# Fitting an antibody to a DNA repair protein

The starting design is an antibody Fv with no reliably predicted position on its target, methylated-DNA--[protein]-cysteine S-methyltransferase. Every structure and effect on binding described here comes from computation rather than experiment.

The target: MAEQHPQFFSYVYRLVSQVPKGKVVTYGQVAALLGAPRAARAVGTALRYLPPPLSRSVPWQRVINSSGGISIRGDVFRVDEQRLVLENEGIEFSRSGKVDLKKYQWTGPKQKIKTPRWAEW

The starting antibody: VH: QVQLVESGGGVVQPGRSLRLSCAASGFTSRFSRSHWVRQAPGKGLEWVAVISSASSTTYSVDSVKGRFTISRDNSKNTLFLQMNSLRAEDTAVYYCAKSDFMGLHHDDLDVWGQGTTVTVSS VL: QSVLTQPPSVSAAPGQKVTISCSGSSSKDDGNTLSWYQQLPGTAPKLLIYDIMYRESGIPDRFSGSKSGTSTTLGITGLQTGDEADYYCGTWDYDKNYFVFGGGTKLTVL

Folding the sequences together gives this model.
């Protein structure tokens, strides 16, 4: 399983670091770009365990759910904080708290990231 | 470089009110959470209240709920604690502190003020 | 509800080492949320260790943090008289949405 591979989290962080200011990605999109399209939950887990030295350099705020909304994972302050950071980056939220993915979703890296074969784990 | 300075402490009788202020100077992240922490004479640290960076969410310790209100004026970089119906057990040094916005997994109090003293006595 | 328990005091001679335990962290064993604070006599607390084991800027490497199960430990080696202070662990309680401190440990350097 990709989520059990010792390097999976580091690949999540490398990919997310390429998302430009003013753009967003979904959890499922990150998983698919890493060659593990069914591992969207593991992407969320990787961001939940983002090591403190990386928390200011990896733009974790740019990862949202497939509806364009901010996922709450047991920290109610997170919704407000993530929205504020994204608004400061120029992203607009609707009255229902959603981002227009047609406008803001990143198309992916110019060069694909080479990953291990996750299925062998 | 970030400095937090509390003010508004004093000596008051039980049942009275005080309003504490915490002015931030230097480079402050508007994405940080702001806290009040108190310390009764000879006692340990007690967390009192927090306000989110967007000022939309607050929590406080049960012993002060309904009596203390935390608020923030982001245009002036100022944190407040409105303390009503003060009791003798509220006597303490009150510190403001901030927790830097560091990610999904941790929260710490990385900048502290020097404190302002509140004494509630009859 | 989680309660953080620390020994009330520890002591050792200059140059020795001590550890200070903090037990009963949050309900999640996967948390990296516990921090350590030093309060020198007559001063405000300051952050020493964040997220269990990471030293704040300017903190010497003789201060360290570690975790085993639900217990977290602050280690201090090469004790100096200037290390005499109260030490607190602290964590965010995700179930209750508040911050909690341990009761504090007074370190005496004899």
């Amino acid at each position: 399983m990709a989520e059990q591979h010792p390097q999976f989290f580091s690949y999540v962080y490398r990919l997310v670091s390429q998302v430009p200011k003013g753009k967003v990605v979904t959890y499922g999109q990150v998983a698919a770009l890493l060659g593990a399209p069914r591992a969207a939950r593991a992407v969320g887990t990787a961001l939940r365990y983002l090591p403190p030295p990386l928390s200011r350099s990896v733009p974790w705020q740019r990862v949202i759910n497939s509806s364009g909304g901010i996922s709450i994972r047991g920290d109610v302050f997170r919704v407000d904080e993530q929205r504020l950071v994204l608004e400061n980056e120029g992203i607009e939220f609707s009255r229902s708290g959603k981002v227009d993915l047609k406008k803001y979703q990143w198309t992916g890296p110019k060069q694909k990231i080479k990953t291990p074969r996750w299925a062998e784990w | 470089q970030v400095q937090l300075v509390e003010s508004g402490g004093g000596v008051v009788q039980p049942g009275r009110s005080l309003r504490l202020s915490c002015a931030a100077s230097g480079f402050t992240s508007r994405f940080s959470r702001s806290h009040w922490v108190r310390q009764a004479p000879g006692k340990g640290l007690e967390w009192v209240a927090v306000i989110s960076s967007a000022s939309s969410t607050t929590y406080s310790v049960d012993s002060v709920k309904g009596r203390f209100t935390i608020s923030r004026d982001n245009s002036k970089n100022t944190l407040f604690l409105q303390m009503n119906s003060l009791r003798a057990e509220d006597t303490a040094v009150y510190y403001c502190a901030k927790s830097d916005f560091m990610g999904l997994h941790h929260d710490d109090l990385d900048v502290w003020g020097q404190g302002t003293t509140v004494t509630v006595s009859s | 509800q989680s309660v953080l328990t620390q020994p009330p005091s520890v002591s050792a001679a200059p140059g020795q080492k001590v550890t200070i335990s903090c037990s009963g962290s949050s309900s999640k064993d996967d948390g990296n949320t516990l921090s350590w604070y030093q309060q020198l006599p007559g001063t405000a607390p300051k952050l020493l260790i964040y997220d269990i084991m990471y030293r704040e800027s300017g903190i010497p490497d003789r201060f360290s943090g570690s975790k085993s199960g639900t217990s977290t430990t602050l280690g201090i080696t090469g004790l100096q008289t200037g290390d005499e202070a109260d030490y607190y662990c602290g964590t965010w309680d995700y179930d209750k949405n508040y911050f909690v401190f341990g009761g504090g440990t007074k370190l005496t350097v004899l």

HC and LC mark the antibody's heavy and light chains, each numbered sequentially.

## 1. What do two tyrosine replacements do?

This variant changes LC tyrosine 54 to tryptophan in CDR-L2 and LC tyrosine 94 to alanine in CDR-L3. Neither tyrosine has contacts that can be trusted.

The modelled interaction gets stronger, making this the baseline, the design that later variants build on. LC Trp54 rests against target Pro52 and Pro53, and LC Ala94 against target Asp75. A broad aromatic face plausibly suits proline rings, though either change could be responsible.

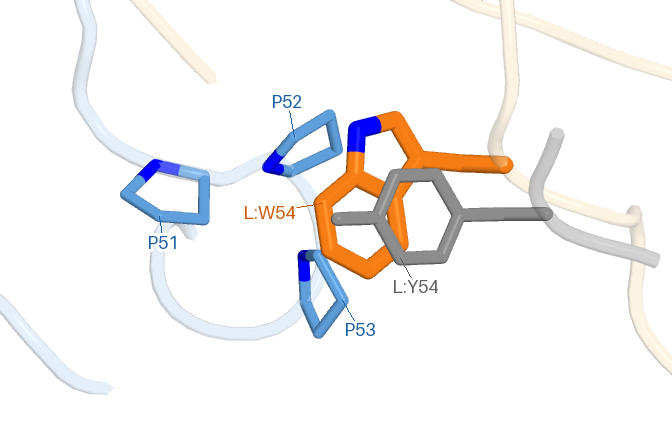
LC tyrosine 54 (gray) to tryptophan (orange), with target Pro51, Pro52 and Pro53 (blue). Dashes in these pictures mark polar contacts in a single prediction; a bond that most other predictions lack is treated as absent in the text.

## 2. How does histidine compare with phenylalanine?

Next comes HC phenylalanine 31 to histidine, in CDR-H1. The phenylalanine lies against Leu84, Val85 and Asn88 on a target helix.

Predicted binding is about the same, so the baseline stands. Histidine keeps only the Leu84 contact, suggesting that this site tolerates a smaller, more polar ring.

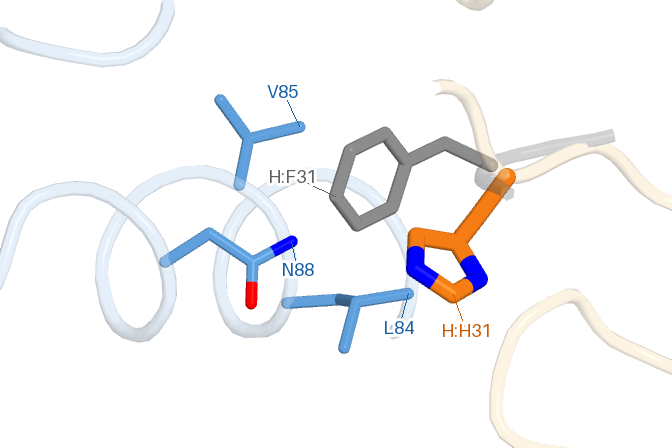
HC phenylalanine 31 to histidine, with target Leu84, Val85 and Asn88.

## 3. What does adding a hydroxyl in CDR-H2 do?

The change is HC alanine 54 to serine, where the alanine touches target Leu84.

This is predicted to strengthen binding greatly, and it joins the baseline. Serine hydrogen-bonds to target Asp80, with both backbone and side-chain interactions, and neighbouring HC Ser53 gains a backbone hydrogen bond there too. The small hydroxyl probably suits the carboxylate while letting the loop sit close.

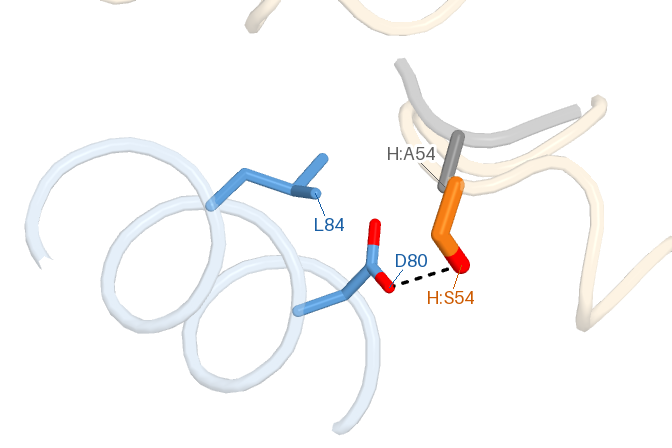
HC alanine 54 to serine, with target Asp80 and Leu84.

## 4. What happens with larger side chains in two loops?

This variant pairs HC serine 54 to histidine with HC histidine 106 to tryptophan, in CDR-H3. The serine bonds to target Asp80, while His106 only grazes target Arg78.

The modelled interaction gets much weaker, and both changes are dropped. HC Trp106 reaches target Ser55, Trp60 and Arg78, but HC His54 trades the Asp80 bonds for contact with target Leu84. HC Arg30 also loses its hydrogen bond to target Asn88. The lost bonds may outweigh the added packing.

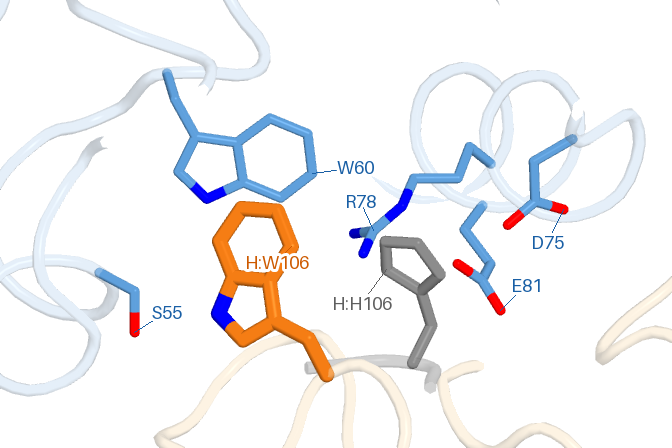
HC histidine 106 to tryptophan, with target Ser55, Trp60, Asp75, Arg78 and Glu81.

## 5. How does target Phe77 take to greasier neighbours?

The changes are HC arginine 33 to tryptophan in CDR-H1 and HC threonine 57 to leucine in CDR-H2. Both original residues touch target Phe77, and the arginine forms a salt bridge with target Glu81.

Predicted binding weakens sharply, so neither is kept. The antibody can no longer be placed reliably. Removing the salt bridge is a plausible cause, although extra bulk at either site could contribute.

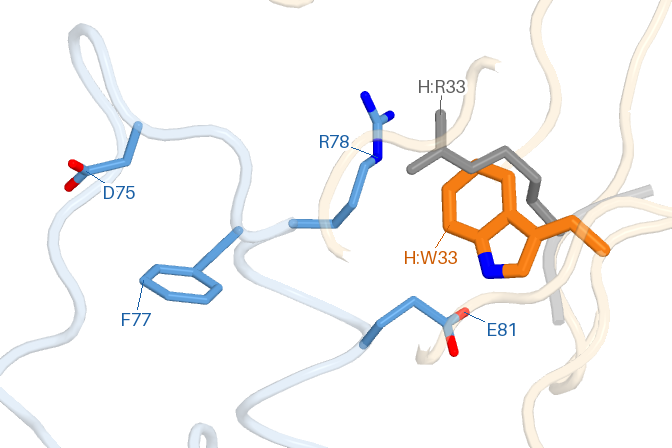
HC arginine 33 to tryptophan, with target Asp75, Phe77, Arg78 and Glu81.

## 6. What does adding a hydroxyl in CDR-H3 do?

Changing HC phenylalanine 101 to tyrosine modifies a ring that contacts target Trp60, Glu81 and Val85.

The modelled interaction is essentially unchanged, and phenylalanine stays. Tyrosine retains Glu81 and Val85 but leaves Trp60, and its hydroxyl finds no evident partner.

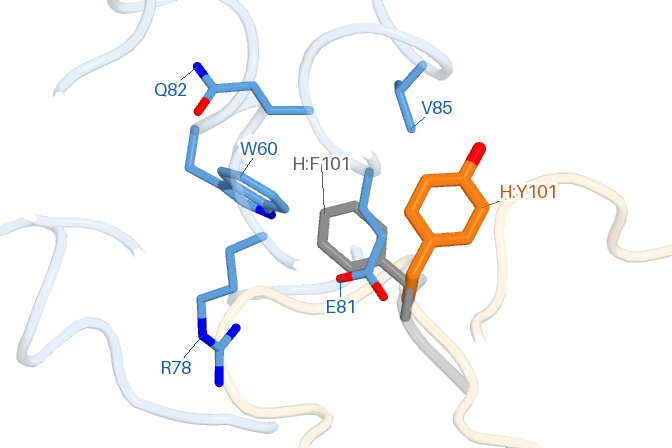
HC phenylalanine 101 to tyrosine, with target Trp60, Arg78, Glu81, Gln82 and Val85.

## 7. Does side-chain branching matter?

Also in CDR-H3, this variant changes HC leucine 104 to isoleucine. The leucine just brushes target Ser55.

Predicted binding holds about level, leaving the baseline as it is. Isoleucine meets target Leu47 and Trp60 and makes a backbone hydrogen bond to Arg78. These added contacts do not explain the flat result.

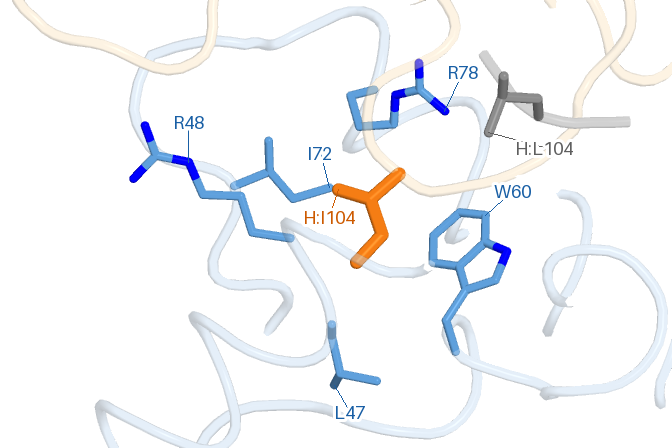
HC leucine 104 to isoleucine, with the old binder overlaid on the new pose beside target Leu47, Arg48, Trp60, Ile72 and Arg78.

## 8. What does a positive charge do next door?

The change is HC histidine 105 to arginine, replacing a ring in marginal contact with target Pro52.

The modelled interaction strengthens, and arginine is carried forward. It only skims target Arg48 and Tyr49, and Arg48 shares its charge, so the contacts offer no clear reason for the gain.

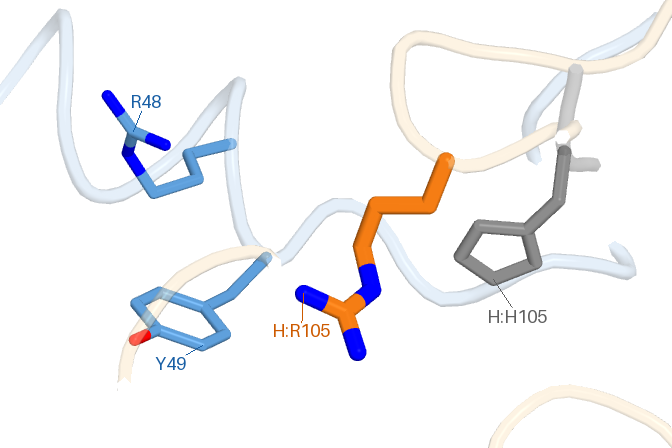
HC histidine 105 to arginine, with the old binder overlaid on the new pose beside target Arg48 and Tyr49.

## 9. How do extra rings fare around target Phe77?

This variant combines HC threonine 57 to histidine with LC asparagine 97 to tryptophan, in CDR-L3. Both existing residues sit against Phe77.

The pair is predicted to weaken binding and is set aside. HC His57 touches target Val76 instead, LC Trp97 touches Val76 and Phe77, and HC Asp107 gains a salt bridge with target Arg78. The rings may disturb the fit around Phe77, but the contacts leave the cause unclear.

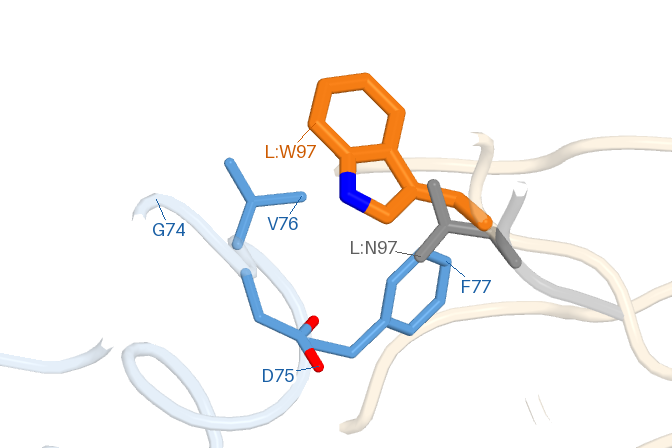
LC asparagine 97 to tryptophan, with target Gly74, Asp75, Val76 and Phe77.

## 10. What does arginine do near the target's acidic residues?

Here the change is HC serine 52 to arginine, in CDR-H2, where the serine touches target Phe77.

The modelled interaction becomes far weaker, so serine remains. Arginine keeps the Phe77 contact and forms a salt bridge with target Asp80. However, backbone hydrogen bonds vanish from HC Arg33 to target Glu81 and from HC Ser53 and Ser54 to Asp80. Accommodating the long side chain probably displaces these loops.

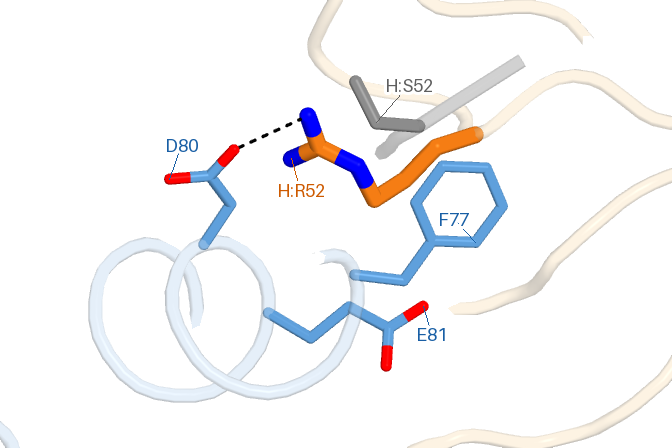
HC serine 52 to arginine, with target Phe77, Asp80 and Glu81.

## 11. What about arginines further along that helix?

The changes are HC phenylalanine 31 to arginine and HC serine 53 to arginine. The phenylalanine covers target Leu84, Val85 and Asn88, and the serine has a backbone hydrogen bond to target Asp80.

Predicted binding weakens, and the baseline stands. HC Arg53 keeps that bond and reaches Leu84, while HC Leu104 gains contact with target Arg48. HC Arg31, though, scarcely reaches Val85. Since histidine is tolerated there, losing a ring may matter, but the two changes cannot be separated.

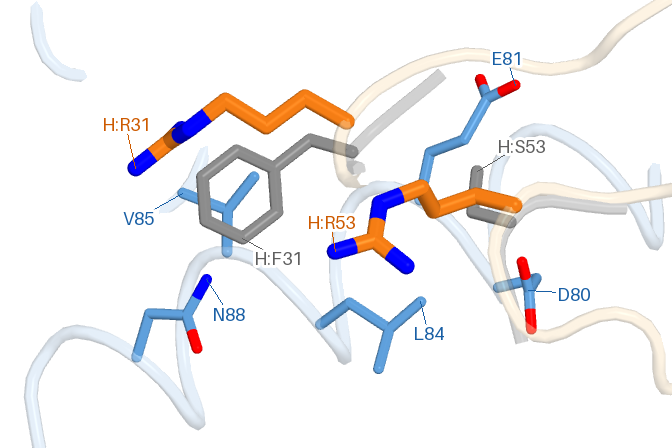
HC phenylalanine 31 and serine 53, each to arginine, with target Asp80, Glu81, Leu84, Val85 and Asn88.

## 12. What happens with smaller side chains in two loops?

This variant changes HC serine 53 to alanine and HC leucine 104 to proline. The serine has its backbone bond to target Asp80, and in the current baseline the leucine contacts target Leu47, Trp60 and Arg78.

The modelled interaction gets stronger, and both changes enter the baseline. Alanine preserves the Asp80 bond. Proline nestles against target Leu50 and Trp60, with a backbone hydrogen bond to Arg78. HC Ser54 also gains contact with target Leu84, and HC Phe101 with target Ser55. Proline may hold CDR-H3 in a useful shape, although alanine could share the credit.

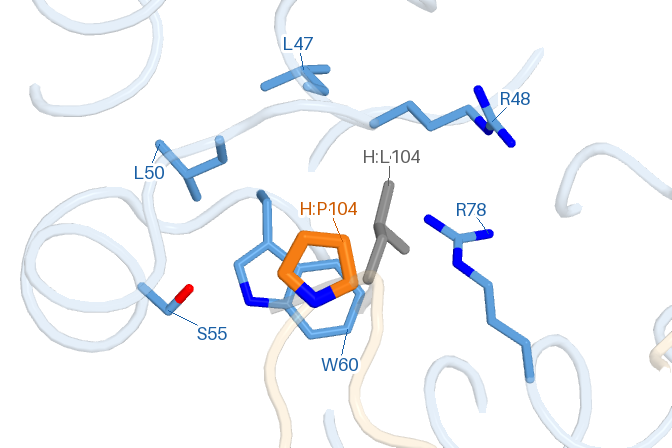
HC leucine 104 to proline, with target Leu47, Arg48, Leu50, Ser55, Trp60 and Arg78.

## 13. Does removing a charge in CDR-L3 matter?

Changing LC aspartate 95 to serine replaces a residue with no consistent target contact.

Predicted binding hardly moves, and aspartate stays. Serine makes no lasting contact either, which probably explains the result. HC Pro104 loses its backbone bond to target Arg78 at no apparent cost.

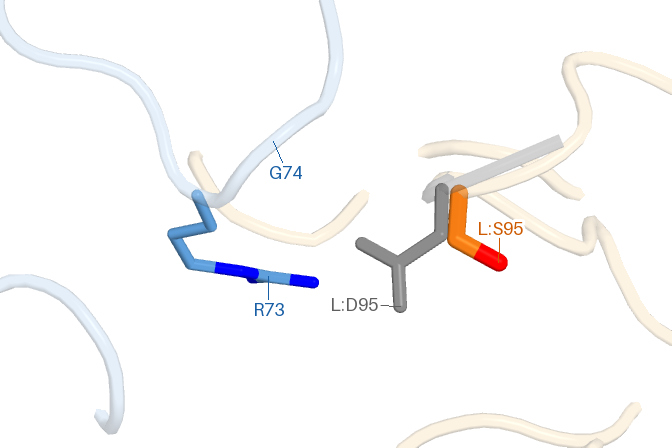
LC aspartate 95 to serine, with target Arg73 and Gly74.

## 14. What if a positive charge in CDR-H1 moves one place?

The changes are HC serine 32 to lysine and HC arginine 33 to tyrosine. The serine grazes target Glu81. The arginine touches target Phe77 and holds Glu81 through a salt bridge and a backbone hydrogen bond.

This is predicted to weaken binding greatly, and both changes are discarded. No dependable placement remains. Both variants that replace HC Arg33 end this way, which suggests it is an anchor, though each carries a second change.

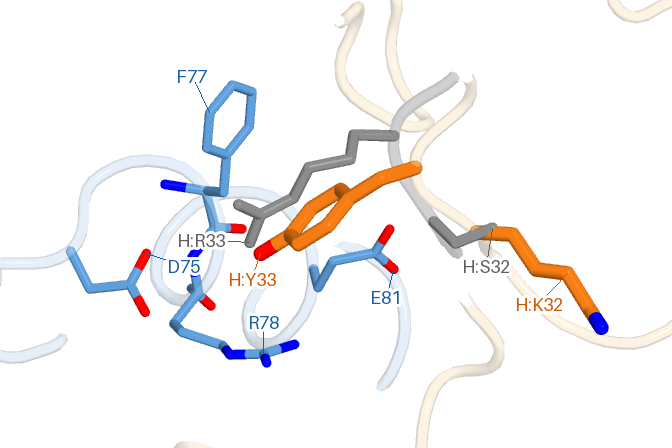
HC serine 32 to lysine and arginine 33 to tyrosine, with target Asp75, Phe77, Arg78 and Glu81.

## What does this target want from a binder?

The best design is variant 12, with a confidently modelled interface and far stronger predicted binding than the start. It carries LC Trp54 and Ala94, plus HC Ala53, Ser54, Pro104 and Arg105.

Its sequence: VH: QVQLVESGGGVVQPGRSLRLSCAASGFTSRFSRSHWVRQAPGKGLEWVAVISASSSTTYSVDSVKGRFTISRDNSKNTLFLQMNSLRAEDTAVYYCAKSDFMGPRHDDLDVWGQGTTVTVSS VL: QSVLTQPPSVSAAPGQKVTISCSGSSSKDDGNTLSWYQQLPGTAPKLLIYDIMWRESGIPDRFSGSKSGTSTTLGITGLQTGDEADYYCGTWDADKNYFVFGGGTKLTVL

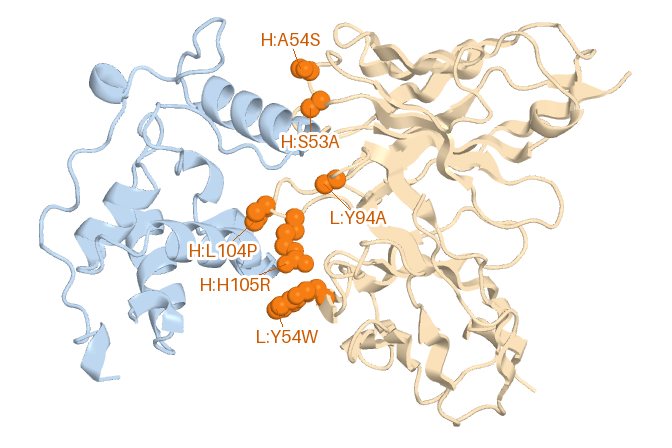
The final complex, with the target pale blue, the binder pale orange and side chains that differ from the start as orange spheres.

The predictions favor close polar pairing with target Asp80 and Glu81. That means a small hydrogen-bonding serine at HC 54, the clearest single gain, and probably arginine at HC 33. HC 53 bonds through its backbone, so alanine serves.

Around this core, they favor snug packing. Target Phe77 is surrounded by HC Arg33, Val50, Ser52, Thr57 and Tyr59, and LC Trp92 and Asn97. A ring at HC 31 meets target Leu84, LC Trp54 covers target Pro51 to Pro53, and nonpolar HC Pro104 meets target Leu50 and Trp60. Arginine is also favored at HC 105, for unclear reasons.

The predictions argue against a long side chain at HC 52 and, less certainly because the changes come in pairs, against replacing HC Arg33 or adding bulk at HC 54 or around Phe77. Here, a new salt bridge or extra packing appears to be a poor trade for the hydrogen bonds to Asp80 and Glu81.